A tryptophan, set in a loop between a lysine–arginine pair and a tyrosine, is the most distinctive residue of this site on a gamma-glutamylcyclotransferase family protein from Campylobacterota. The binder is a helical minibinder of 92 residues.

Target sequence: MCYKLFVYGTLKKGLCNHFYLHEATFLGEAITLQAYPLIAPKRWYPYLIDKPGKGKRIRGELYALNLATLKQIDRLEEHPRYYKRKVIEILVNGKRQEAFTYFFASFIPYWEFTFLEEFPSKEE

Starting binder sequence: SKLSPEERNRFIARLLFHPLRRLVRRNGLKTVDEAIKLAVKQLGDAAKAAGFTKEDFERLLRIVFRKILAGEELSEEDFKEIVKIFERADAR

Here is the predicted structure of the unmutated complex.
Amino acid sequence: MCYKLFVYGTLKKGLCNHFYLHEATFLGEAITLQAYPLIAPKRWYPYLIDKPGKGKRIRGELYALNLATLKQIDRLEEHPRYYKRKVIEILVNGKRQEAFTYFFASFIPYWEFTFLEEFPSKEE
Amino acid sequence: SKLSPEERNRFIARLLFHPLRRLVRRNGLKTVDEAIKLAVKQLGDAAKAAGFTKEDFERLLRIVFRKILAGEELSEEDFKEIVKIFERADAR
Repeated sequence: MCYKLFVYGTLKKGLCNHFYLHEATFLGEAITLQAYPLIAPKRWYPYLIDKPGKGKRIRGELYALNLATLKQIDRLEEHPRYYKRKVIEILVNGKRQEAFTYFFASFIPYWEFTFLEEFPSKEE
Repeated sequence: SKLSPEERNRFIARLLFHPLRRLVRRNGLKTVDEAIKLAVKQLGDAAKAAGFTKEDFERLLRIVFRKILAGEELSEEDFKEIVKIFERADAR
């Protein structure tokens, strides 16, 4: 069975956890249909908050992957306790698709932090 | 109703504990020095951009990794020390 995963953080190409996607197929750069708060305190690690309509539309990457890879990423993200996997809508080349992504699973006062459209931020 | 800078930095310190524990667990790191070396390699540029000196960032990491490798949580004393490090970075 083939699953689609939208990644916005350390799993992205060139970042430290990308090797978990070594058997996955890159489907393209993507953006979320809805806005979400994406924060990265001190620019270290990103936290995506399940508050649709808040923050910004999030730029990331879409991958196709098998169940074994999905389970490995669930372990990396400590799903469901630390990050919760949930289906969202994304756009890839203007076309709507559904994909899994990982939301931070606990309360965070996201309004206290700068909202990002991508991680790492390209802001200089 | 907003958090003070100190309250915000305490919250940030709590948030960062879990990803650093994942770094240790995933890479099988056994010593504080190994963990600091890898974390500086992965995060050093971001820490510098956030205003940390290398010395303060390594001191922060030592506090956190010592607790992670001991299987302990951060104490109130640890949080106070970490917040002071964050305050120095914020001032830059």

All structures and outcomes here are computed, not measured, and each effect comes from comparing predicted interfaces. Binder helices 2 and 3 gather around the target's tryptophan, W44, while helix 1 runs across a broad aromatic surface. Each variant mutates the running best, initially the starting binder, and is compared with it.

## Variant 1: L15D

L15D, in helix 1, is predicted to weaken binding. The leucine rests against target Y47, F104 and I108, with backbone hydrogen bonds to Y47 and Y82. Aspartate keeps only the bond to Y82. A short, charged side chain is probably a poor substitute on this hydrophobic patch.

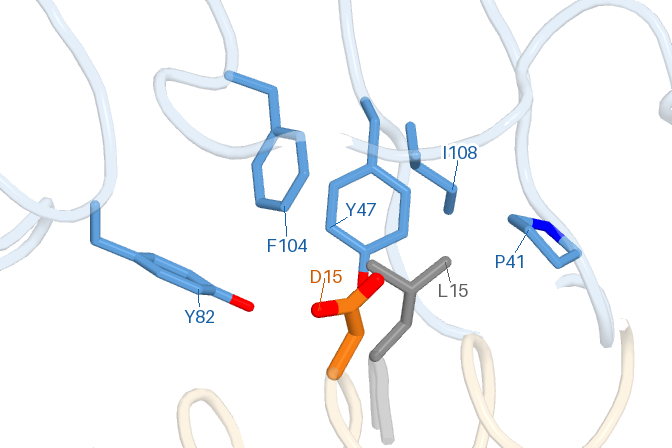
L15D beside target Y47, Y82, F104 and I108, with the old side chain gray, the new one orange and target residues blue. The close-ups each come from a single predicted structure, whose polar contacts are dashed; the text goes by what most predictions agree on, which may be fewer bonds.

## Variant 2: K2N and I12W

With K2N in the N-terminal loop and I12W in helix 1, the modelled interface deteriorates. N2 makes a backbone hydrogen bond to target E112, which the lysine only grazes. W12 meets the same target residues as the isoleucine: P41, K42 and F113. Its bulk may fit less well, but the contacts show no clear cause and neither mutation is tested alone.

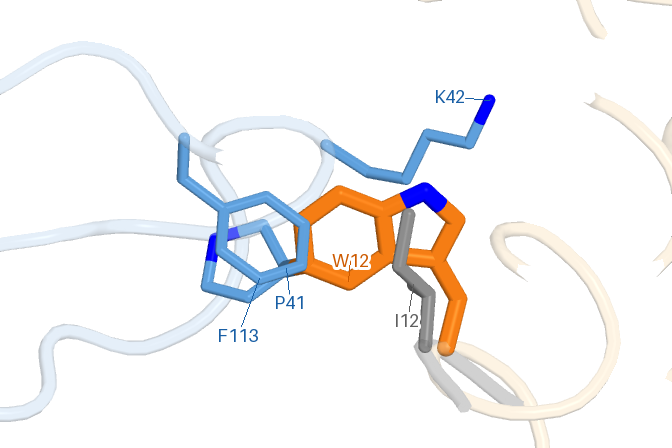
I12W with target P41, K42 and F113.

## Variant 3: R25L and D90K

Combining R25L in helix 1 with D90K in helix 4 underperforms in silico. Binder R25 forms a salt bridge with target E78, and binder D90 with target K42. Neither replacement holds a lasting contact, and K90 puts a positive charge where the target has its own. Lost charge pairing is a likely cause, though each mutation's share is unknown.

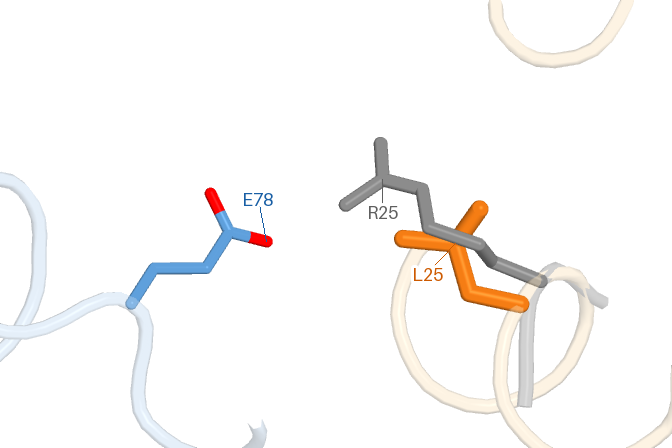
R25L and target E78.

## Variant 4: A46S

A46S, in helix 2, is predicted to strengthen binding greatly. The alanine lies against target R43. Serine preserves that contact and adds a hydrogen bond to the R43 backbone, suggesting that a small hydroxyl suits the exposed main chain of this loop. Elsewhere, binder N9 gains a hydrogen bond to target K42, and binder R26 one to the backbone of target L76. A46S joins the running best.

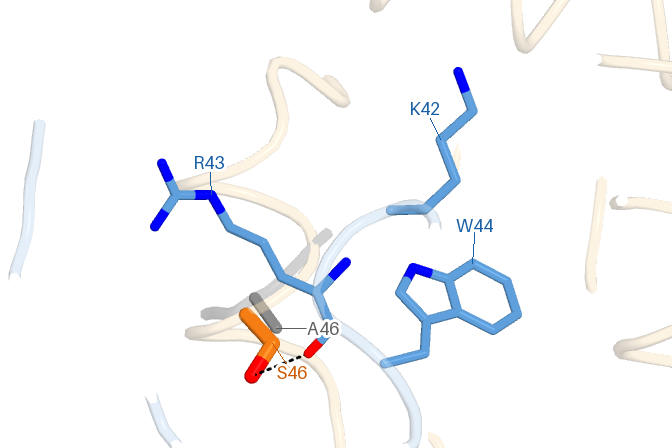
A46S next to target K42, R43 and W44.

## Variant 5: H18N and L43M

The variant carrying H18N in helix 1 and L43M in helix 2 is predicted to bind more weakly. N18 still touches target Y82 but lacks the histidine's hydrogen bond to target E78. M43 covers target W44 and Y45, as the leucine does. Either the lost bond or the more flexible methionine could be responsible.

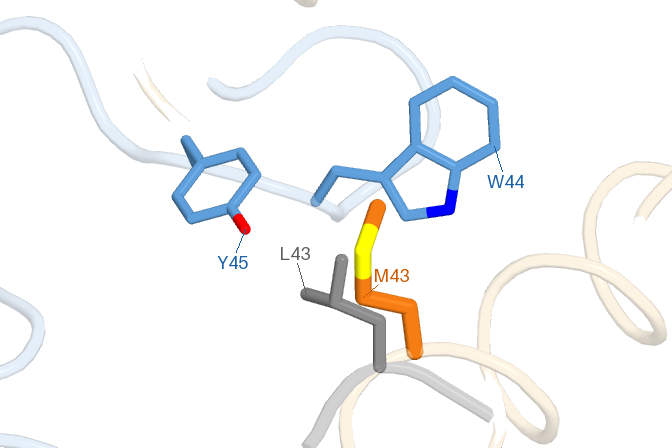
L43M with target W44 and Y45.

## Variant 6: P19Y

P19Y, in helix 1, underperforms the running best in silico. Proline and tyrosine both sit against target Y45, so the larger ring finds no new partner. Meanwhile, the hydrogen bond from neighbouring binder H18 to target E78 disappears. The ring may disturb its surroundings without offering anything in return.

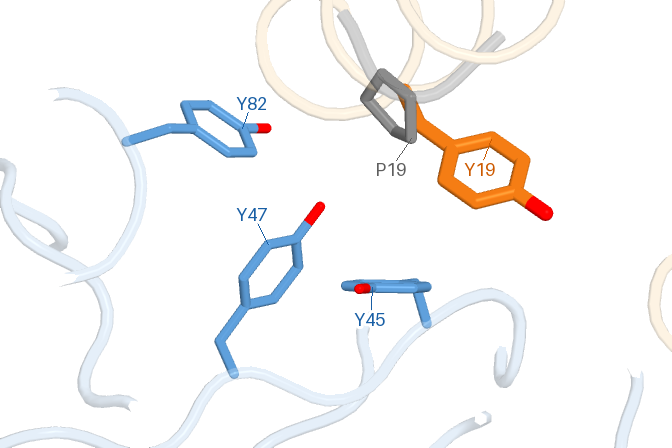
P19Y among target Y45, Y47 and Y82.

## Variant 7: F11Q and L20Q

Together, F11Q and L20Q in helix 1 are predicted to be damaging. F11 spans target I108 and P109, whereas glutamine reaches only P109. Q20 gains a hydrogen bond to target Y45, which the leucine hardly meets. Reduced hydrophobic cover may outweigh that bond, although the two effects cannot be separated.

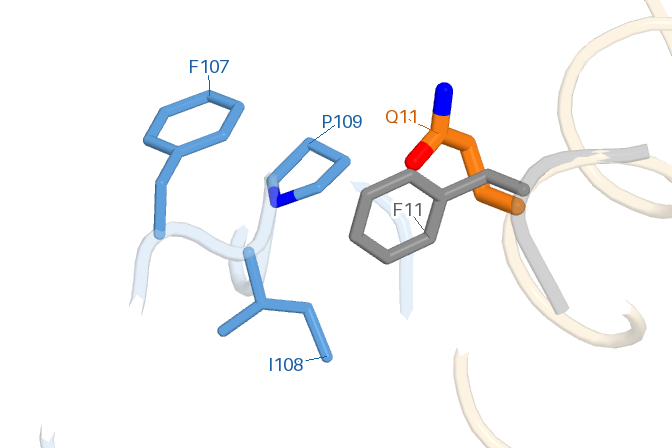
F11Q beside target F107, I108 and P109.

## Variant 8: R8Y

The modelled interface deteriorates sharply with R8Y, near the start of helix 1. Both side chains lean on target F113, so the local contacts do not explain the size of the change. Farther along, binder R26 loses its hydrogen bonds to the backbone of target R75 and L76. A rigid ring may seat the helix differently from a flexible chain.

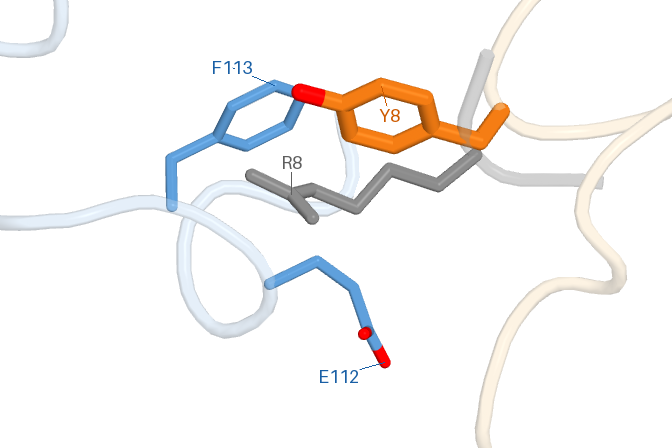
R8Y with target E112 and F113.

## Variant 9: A49Y

A49Y, in helix 2, is predicted to weaken binding. Alanine simply touches target R43. Tyrosine hydrogen-bonds to R43 and extends to the target's C-terminal E124, contacting it and bonding to its backbone. Binder A50, however, loses contact with R43. Bonds to a chain end that may be mobile perhaps do little to offset such shifts.

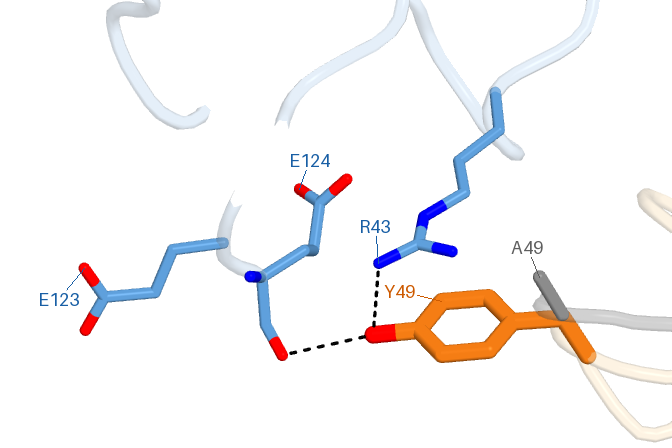
A49Y near target R43, E123 and E124.

## Variant 10: L60M

On making L60M in helix 3, the modelled interface deteriorates. Leucine sits against target W44, while methionine only brushes it. The two are similarly hydrophobic, so the branched shape of leucine probably matters in forming a wall around the indole ring.

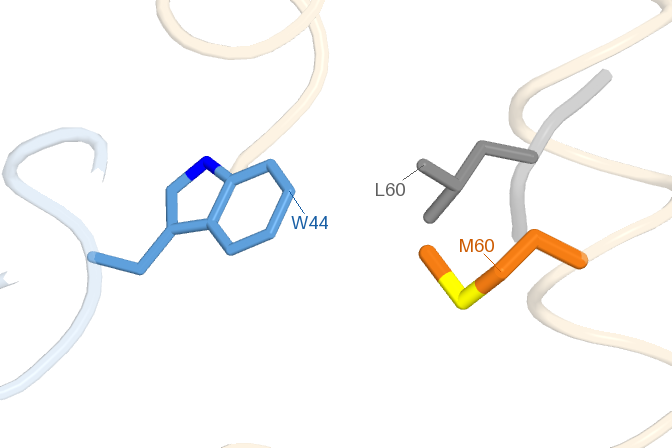
L60M and target W44.

## Variant 11: D90Y

D90Y, in helix 4, underperforms by a wide margin in silico. The aspartate forms a salt bridge with target K42, which a neutral, bulky tyrosine cannot reproduce. The variant yields no reliable bound structure, so its contacts are unknown. Losing the charge pair is a plausible cause, consistent with the variant containing D90K.

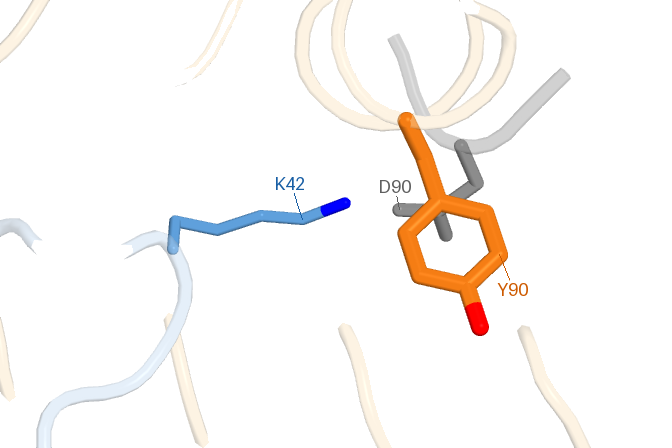
D90Y and target K42.

## Variant 12: P19E

With P19E in helix 1, the binder is predicted to bind more tightly. Proline contacts only target Y45. Glutamate retains that contact, lies along target Y82 and hydrogen-bonds to target Y47 and Y82. A flexible chain ending in a carboxylate seems well matched to these tyrosines, offering bonds that Y19 does not make. P19E is carried forward with A46S.

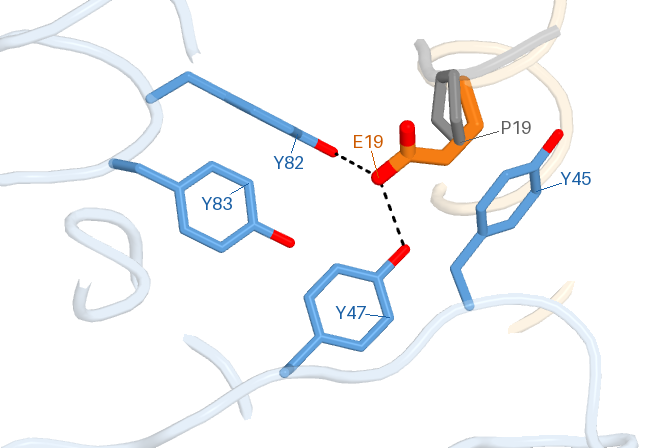
P19E among target Y45, Y47, Y82 and Y83.

## Variant 13: R8M

R8M is predicted to be tolerated, with no clear gain or loss. Methionine keeps the arginine's contact with target F113 and also touches target E112. Taken with R8Y, this suggests that a long, flexible chain matters more here than a positive charge. The running best keeps R8.

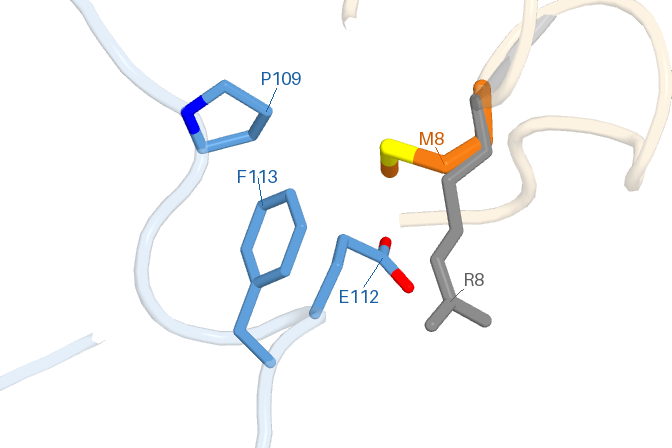
R8M beside target P109, E112 and F113.

## Variant 14: E19I and S46D

E19I in helix 1 and S46D in helix 2 are together predicted to weaken binding severely. Isoleucine touches target Y45 but gives up the glutamate's hydrogen bonds to target Y47 and Y82. D46 stays against target R43, like the serine, and adds a salt bridge to it. The missing tyrosine bonds would fit the earlier results at position 19, but D46 may also contribute.

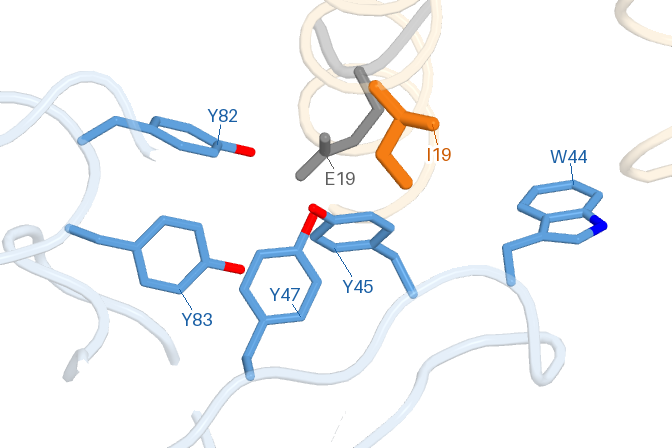
E19I with target W44, Y45, Y47 and Y82.

## Variant 15: F86M

F86M, in helix 4, leaves the modelled interface essentially unchanged. Phenylalanine contacts target K42 and W44, and methionine only W44. An aromatic ring therefore appears dispensable here if a hydrophobic side chain still meets the tryptophan. F86 stays.

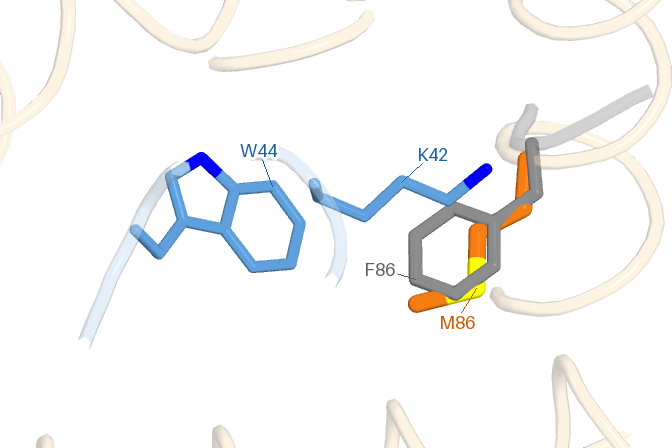
F86M next to target K42 and W44.

## Variant 16: H18N and A47S

The pairing of H18N in helix 1 with A47S in helix 2 outperforms the running best in silico. N18 largely withdraws from target Y82, on which the histidine rests. S47 forms a hydrogen bond with target W44, which the alanine scarcely reaches, and binder I12 gains contact with W44 too. The new bond is an attractive explanation, but neither mutation is isolated, and H18N's earlier appearance involves a different partner and background. Both are carried forward.

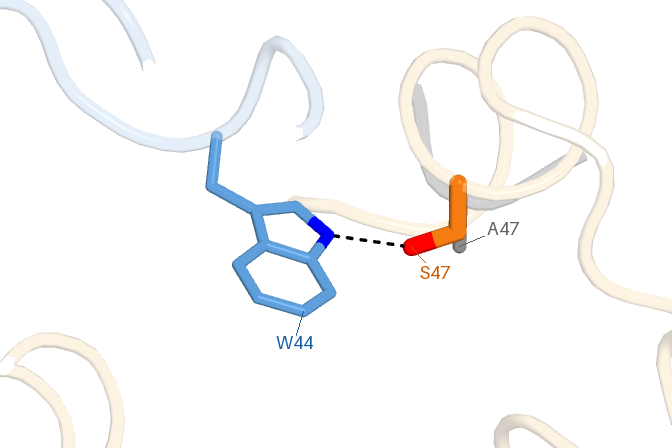
A47S and target W44.

## Variant 17: A49E

A49E, in helix 2, performs about as well as the running best in silico. Glutamate keeps the alanine's contact with target R43 and adds a salt bridge. If that pair is exposed to water, it may barely repay the cost of desolvating the charges. A49 is retained.

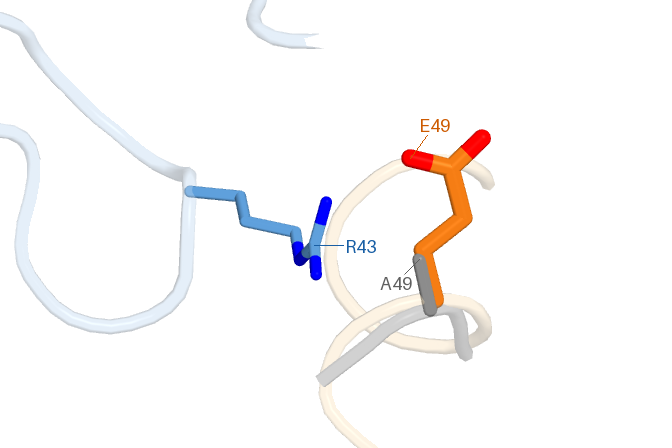
A49E and target R43.

## Variant 18: R25K

R25K, in helix 1, is predicted to have little effect on binding. The arginine's salt bridge to target E78 disappears, and lysine finds no regular partner. That bridge seems dispensable, at least while the positive charge remains, which hints that D90K may be the costlier mutation in variant 3. R25 stays.

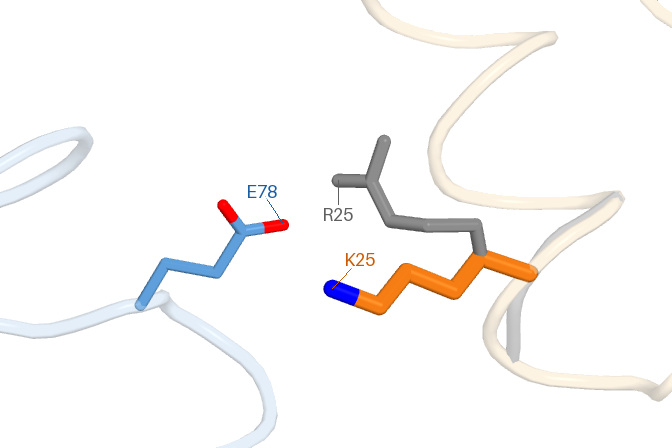
R25K and target E78.

## Variant 19: F11L

F11L, in helix 1, is predicted to be tolerated without benefit. Phenylalanine covers target I108 and P109, while leucine covers P109 and F113. Unlike glutamine, leucine keeps this position hydrophobic, which may be enough. The running best keeps F11.

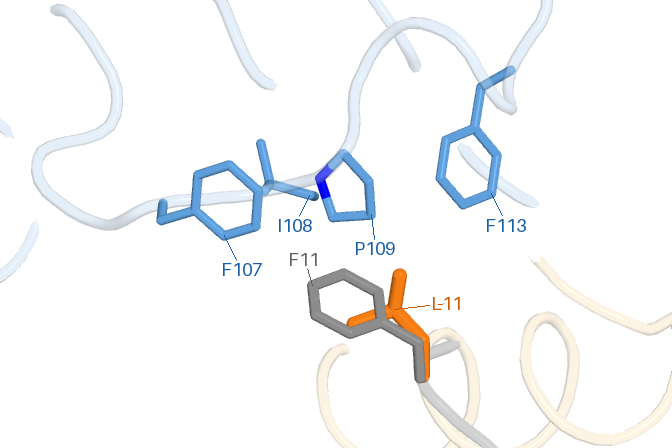
F11L with target F107, I108, P109 and F113.

## The overall best

The best design is variant 16, carrying H18N, P19E, A46S and A47S. It far outperforms the starting binder in silico, and its interface is predicted with confidence. S46 still touches target R43, though its hydrogen bond to that backbone comes and goes between models.

Final binder sequence: SKLSPEERNRFIARLLFNELRRLVRRNGLKTVDEAIKLAVKQLGDSSKAAGFTKEDFERLLRIVFRKILAGEELSEEDFKEIVKIFERADAR

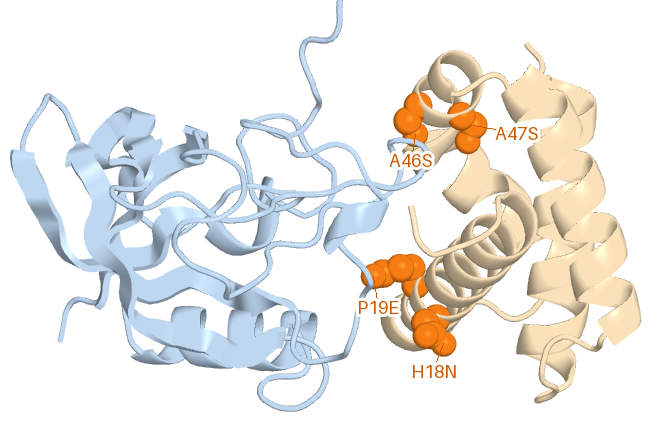
The final complex, with the target pale blue, the binder pale orange and side chains that differ from the start as orange spheres.

## What the target wants

The predictions favor a close hydrophobic enclosure for target W44, supplied by binder I12, L16, L43, F52, F57, L60 and F86. Leucine is preferred to methionine at 60, whereas 86 accepts methionine. Along the same target loop they favor small hydroxyls: serine at binder 46 against R43 and, less certainly, at 47 against W44.

On helix 1, they favor glutamate at 19 to hydrogen-bond with target Y47 and Y82. Hydrophobic side chains suit 15, by target Y47 and I108, and 11, by target P109. Position 8 takes a long, flexible chain against target F113. On helix 4, they favor keeping aspartate at 90 opposite target K42.

The predictions argue against aspartate at binder 15 and tyrosine at 8, 19, 49 or 90. Extra contacts alone are no guide: neither the salt bridge from binder 49 to target R43 nor its reach to the target's C-terminus improves the modelled interface.